The starting design was an antibody Fv modelled against a Roadblock/LAMTOR2 domain-containing protein, with the VH loops making most of the contact and VL touching at one edge. Nothing here was measured: the structures are predictions, and every binding outcome was inferred from them. Numbering is sequential along each chain.

Target: MAKIDDVMQEFLNNVDEVLMSMIVNLDDAIPITGHTTDESIDVTVPLAFLTEVARKAMSATENAGLGACEDVLLTTSDHFIIIRIIPNSNYVHIVVLTRKGNWGVTKILMGKFAPKFREALP

Starting design: VH: EVHLVESGGGLVQPGRSLRLSCAASGFSFSNYEMHWVRQAPGKGLEWVSDISVSGSKTGYADSVKGRFTVSRDNAKNSLYLQMNSLRGEDTAIYYCAKLVILVGDGIREFMDVWGQGTTVTVSS VL: DIQMTQSPILLSASVGDRVTITCRASQSISTKLNWYQQRTNGSPRLLIYAASNLQSGVPSRFSGSGSGTDFTLTINSLQPDDEADYYCQQSYRSSPRTFGAGTRLEIK

In CDR-H1, VH S28, S30 and N31 hydrogen-bonded to the target backbone around the V15–V18 loop. CDR-H3 lay along the target strand at G34–T36, where VH V103 packed and paired its backbone with G34. The site was acidic: VH K57 and R108 formed salt bridges with target D38 and D5, while VH E33 and E109 sat near the like charge of target E39.

Round 1 tried VH K98->H at the base of CDR-H3, where the lysine only grazed target N13. The variant ranked far worse and gave no reliable pose. So faint a contact does not explain that, though the lysine may have supported the loop's shape.

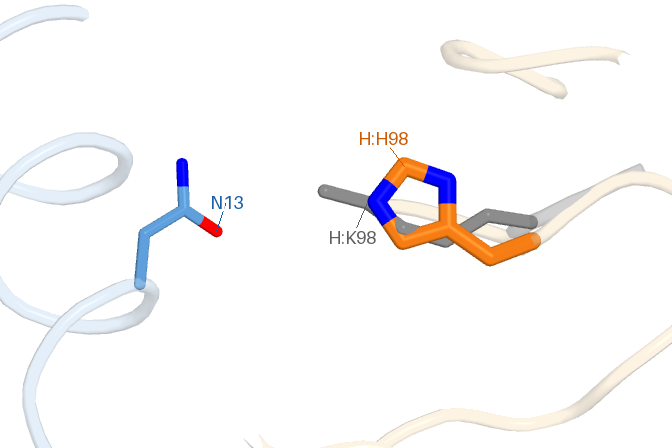
VH K98->H laid onto the earlier pose near target N13, with the old side chain gray, the new one orange and target residues blue. Only one of the repeated predictions is pictured each time, with dashes for its possible hydrogen bonds; some don't hold up in repeat predictions, and the text doesn't count them.

In round 2, VH K57->Y replaced the CDR-H2 lysine that paired with target D38. Predicted affinity was far lower, and the complex could not be modelled with confidence. Tyrosine cannot form a salt bridge, so the charge probably mattered.

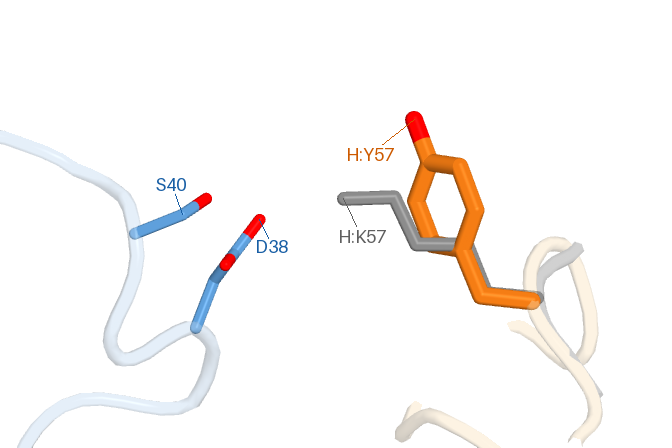
VH K57->Y overlaid on the earlier pose, with target D38 and S40.

Round 3 was VH S28->D. The serine hydrogen-bonded to the backbone of target V15 and to D16, against which it also rested. This variant was predicted to bind far worse, with no dependable pose. Aspartate would lose the hydrogen-bond donor and bring a negative charge up to D16.

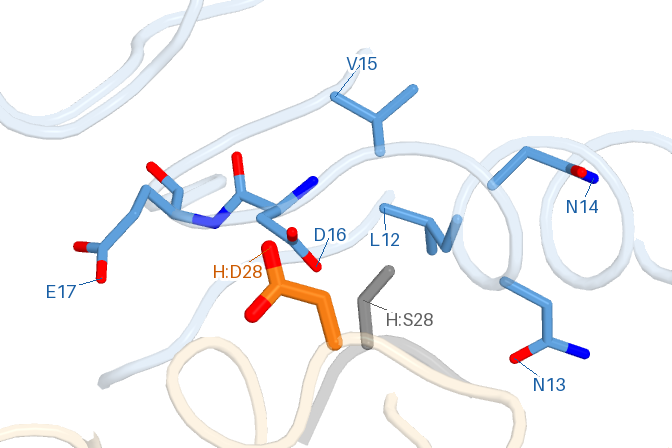
VH S28->D overlaid on the earlier pose, with target L12 through E17.

Round 4 changed the same serine with VH S28->T. It too ranked far worse and lacked a trustworthy pose. Threonine keeps the hydroxyl and is neutral, so charge cannot explain both results. The spot may simply be too tight for anything larger than serine.

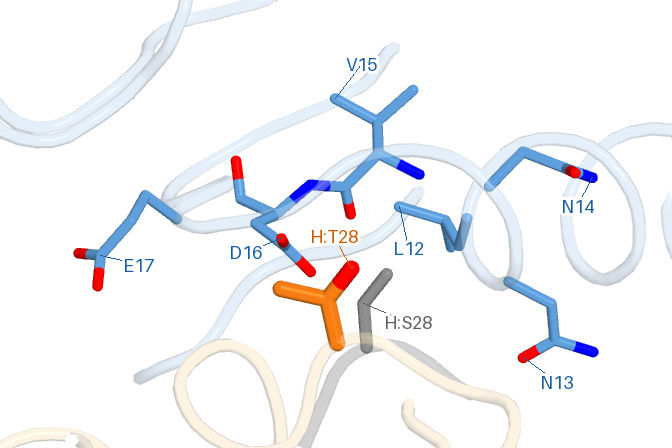
VH S28->T overlaid on the earlier pose, with target L12 through E17.

VH I101->L, in round 5, altered a CDR-H3 residue that lay against target T36. Predicted affinity came out far lower, and placement on the target was uncertain. The two side chains are equally large, which points to shape: isoleucine branches next to the backbone and favors an extended conformation.

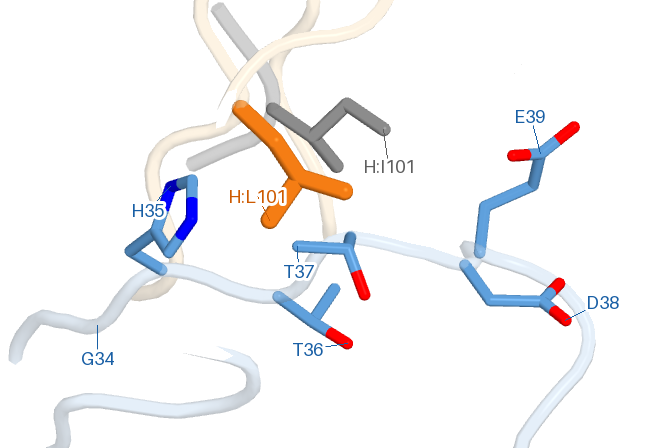
VH I101->L overlaid on the earlier pose, with target G34 through E39.

Round 6 tested VH D112->W, where the aspartate just brushed target Q9. The design ranked far worse, with no convincing pose. The contacts offer little explanation, but a bulky ring might have disturbed the base of CDR-H3.

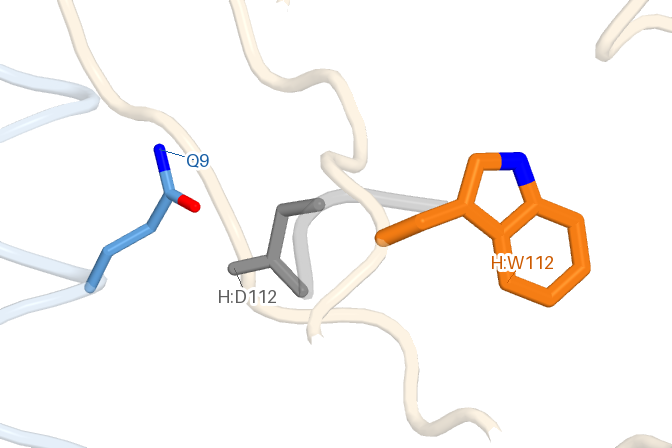
VH D112->W overlaid on the earlier pose, with target Q9.

Round 7 made VH S30->T, at a serine hydrogen-bonded to the backbone of target E17. This was predicted to bind better and became the working design. Threonine kept the bond and also packed against E17, possibly helped by its extra methyl group.

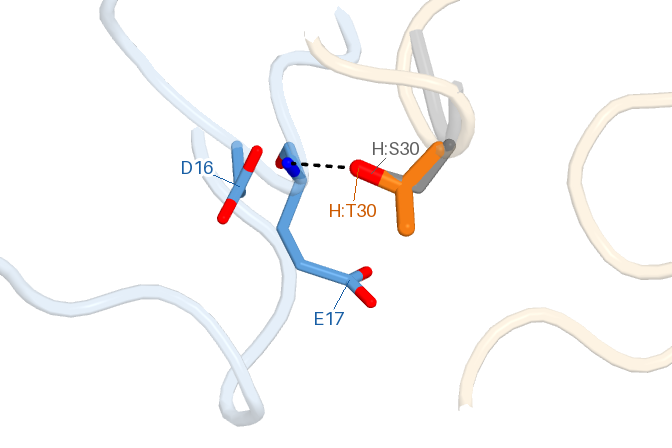
VH S30->T beside target D16 and E17.

In round 8, VH F110->E swapped out a CDR-H3 ring that made only glancing contact with target Q9. Predicted affinity was far lower than for the working design, and no firm pose emerged. The ring may have helped pack VH against VL, and another acid was probably unwelcome near this surface.

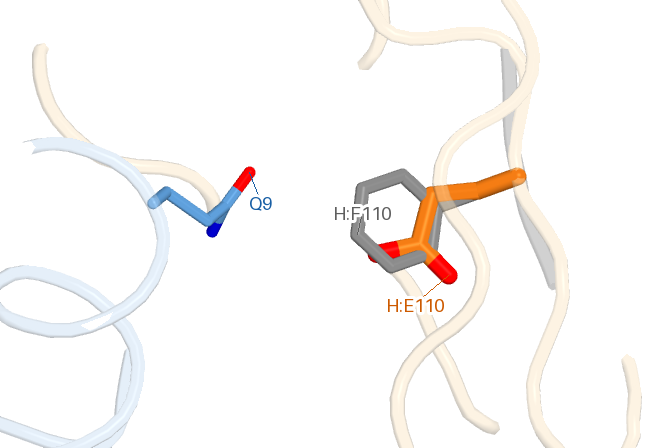
VH F110->E overlaid on the earlier pose, with target Q9.

Round 9 revisited VH I101->L. By now the isoleucine touched target T36 and T37 and shared a backbone hydrogen bond with T36. Once more the variant ranked far worse and had no reliable pose, supporting the idea that isoleucine's shape suited this pairing with the strand.

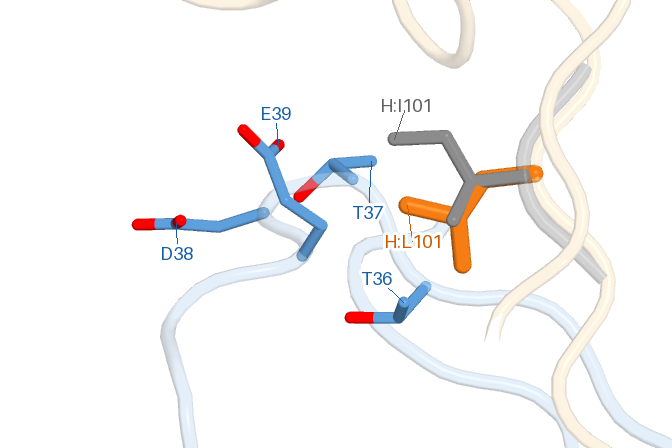
VH I101->L overlaid on the earlier pose, with target T36 through E39.

Round 10 brought VH E109->S, at a CDR-H3 glutamate pressed against target E39. Predicted affinity was far higher, and the change was kept. The serine hydrogen-bonded to E39, and other residues joined in: VL R97 formed a salt bridge with E39, VH I107 packed against it, and VH V103 reached target P31. Trading a repelling acid for a small donor likely let the binder close around E39.

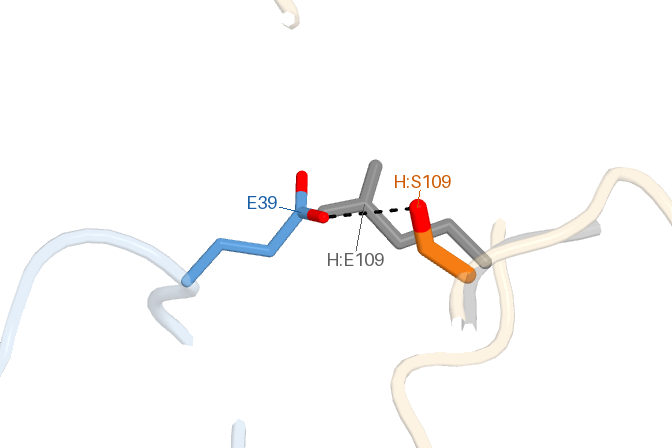
VH E109->S beside target E39.

Round 11 moved to CDR-L2 with VL L54->I, where the leucine skimmed target K3. The ranking was about the same, so leucine stayed. Isoleucine made no lasting target contact, suggesting that this side chain contributed little.

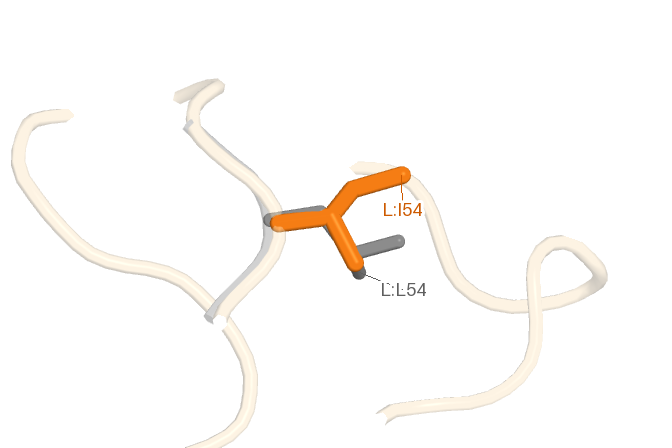
VL L54->I, with no target residue near enough to draw.

VH L102->I followed in round 12, at a CDR-H3 leucine resting on target D5. Predicted affinity hardly moved, and the change was dropped. Isoleucine only lightly touched target D5, Q9 and G34, so this position seemed less particular about shape than its neighbor, VH I101.

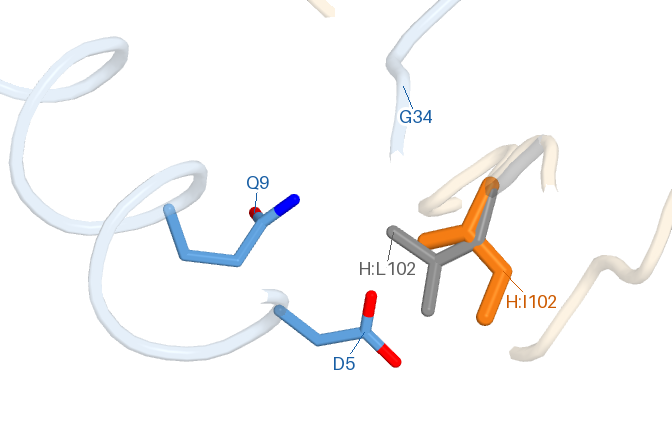
VH L102->I with target D5, Q9 and G34.

Round 13 tried VL Q55->Y, at a CDR-L2 glutamine with no consistent target contact. The variant ranked better and became the working design. The tyrosine packed on target M1, as did VL Y49, while VL L54 made a backbone hydrogen bond with M1 and VL S56 bonded to target D6. Target D5 lost its bonds to VH R108 and VL Y49, and VH E33 no longer sat close to target E39. Aromatic rings pack well against methionine, and securing the target's N-terminus apparently outweighed the losses.

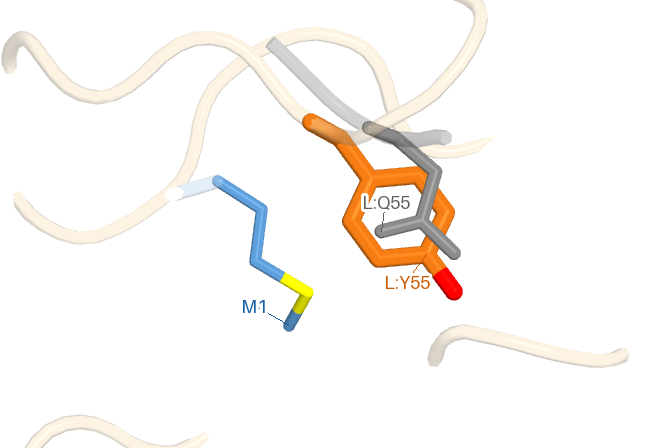
VL Q55->Y beside target M1.

Round 14 was VL Y49->Q, at the framework tyrosine now lying against target M1. The design was predicted to bind about as well, and tyrosine was retained. Glutamine scarcely reached M1 and VH I107 came off target E39, but VH R108 regained its salt bridge with target D5. These shifts may have cancelled out.

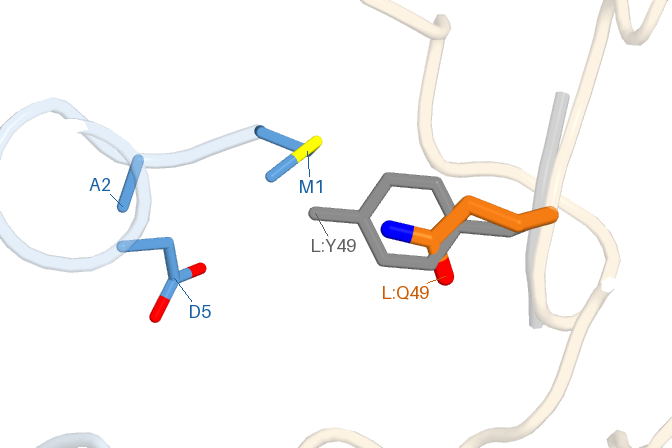
VL Y49->Q with target M1, A2 and D5.

In round 15, VH T30->S reverted the threonine that bonded to and packed on target E17. Predicted affinity was essentially unchanged, and the working design kept threonine. Serine now made both contacts too, so the methyl group's earlier benefit seemed to depend on the rest of the interface.

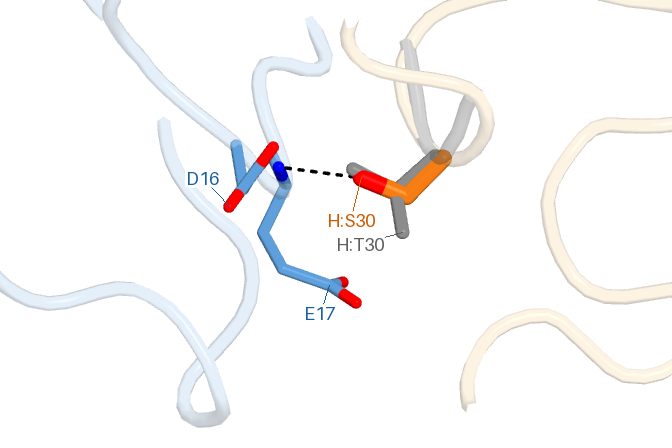
VH T30->S beside target D16 and E17.

Round 16 replaced that same threonine with VH T30->K. It ranked worse and was not kept. Lysine formed a salt bridge with target E17 and packed on D16 and E17, and VH Y32 gained a hydrogen bond to target Q9. However, the bond to the E17 backbone disappeared, VH S28 lost its packing on D16 and its bonds to the target L12 and N13 backbone, and VH E33 was again near target E39. The long side chain probably unseated CDR-H1, costing more than the salt bridge returned.

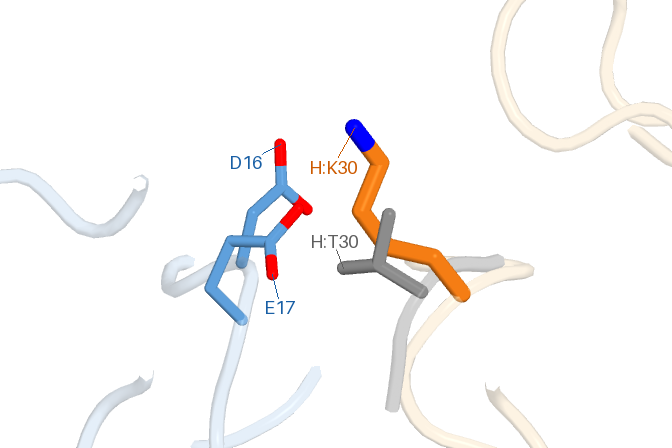
VH T30->K beside target D16 and E17.

The best design overall was the one from round 13, carrying VH S30->T/E109->S and VL Q55->Y. It ranked far better than the start, and its interface was predicted with confidence.

Final design: VH: EVHLVESGGGLVQPGRSLRLSCAASGFSFTNYEMHWVRQAPGKGLEWVSDISVSGSKTGYADSVKGRFTVSRDNAKNSLYLQMNSLRGEDTAIYYCAKLVILVGDGIRSFMDVWGQGTTVTVSS VL: DIQMTQSPILLSASVGDRVTITCRASQSISTKLNWYQQRTNGSPRLLIYAASNLYSGVPSRFSGSGSGTDFTLTINSLQPDDEADYYCQQSYRSSPRTFGAGTRLEIK

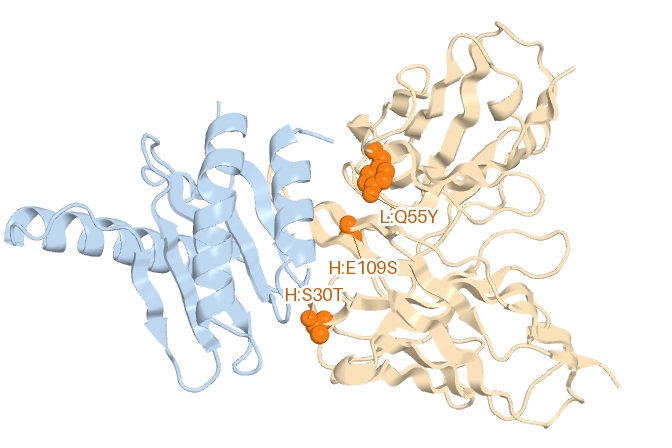
The whole final complex, with the target pale blue, the binder pale orange and the side chains that differ from the start as orange spheres.

For this target, the predictions favor small polar side chains that hydrogen-bond to the backbone around L12–V18: serine at VH 28, threonine or serine at VH 30, and the untested VH N31. Along the target's G34–T36 strand, they favor keeping the branched VH I101, with the untested VH V103 also packing and pairing its backbone there. Target D38 and E39 were best met by positive charges and a small donor, namely VH K57, VL R97 and VH S109, and target M1 by an aromatic ring at VL 55.

The predictions argue against acids facing the target's acidic loops, anything larger than serine at VH 28, and a salt bridge gained at the expense of backbone hydrogen bonds. They also favor leaving VH K98, F110 and D112 alone, since the change tried at each ranked far worse even though the original residue hardly touched the target at the time.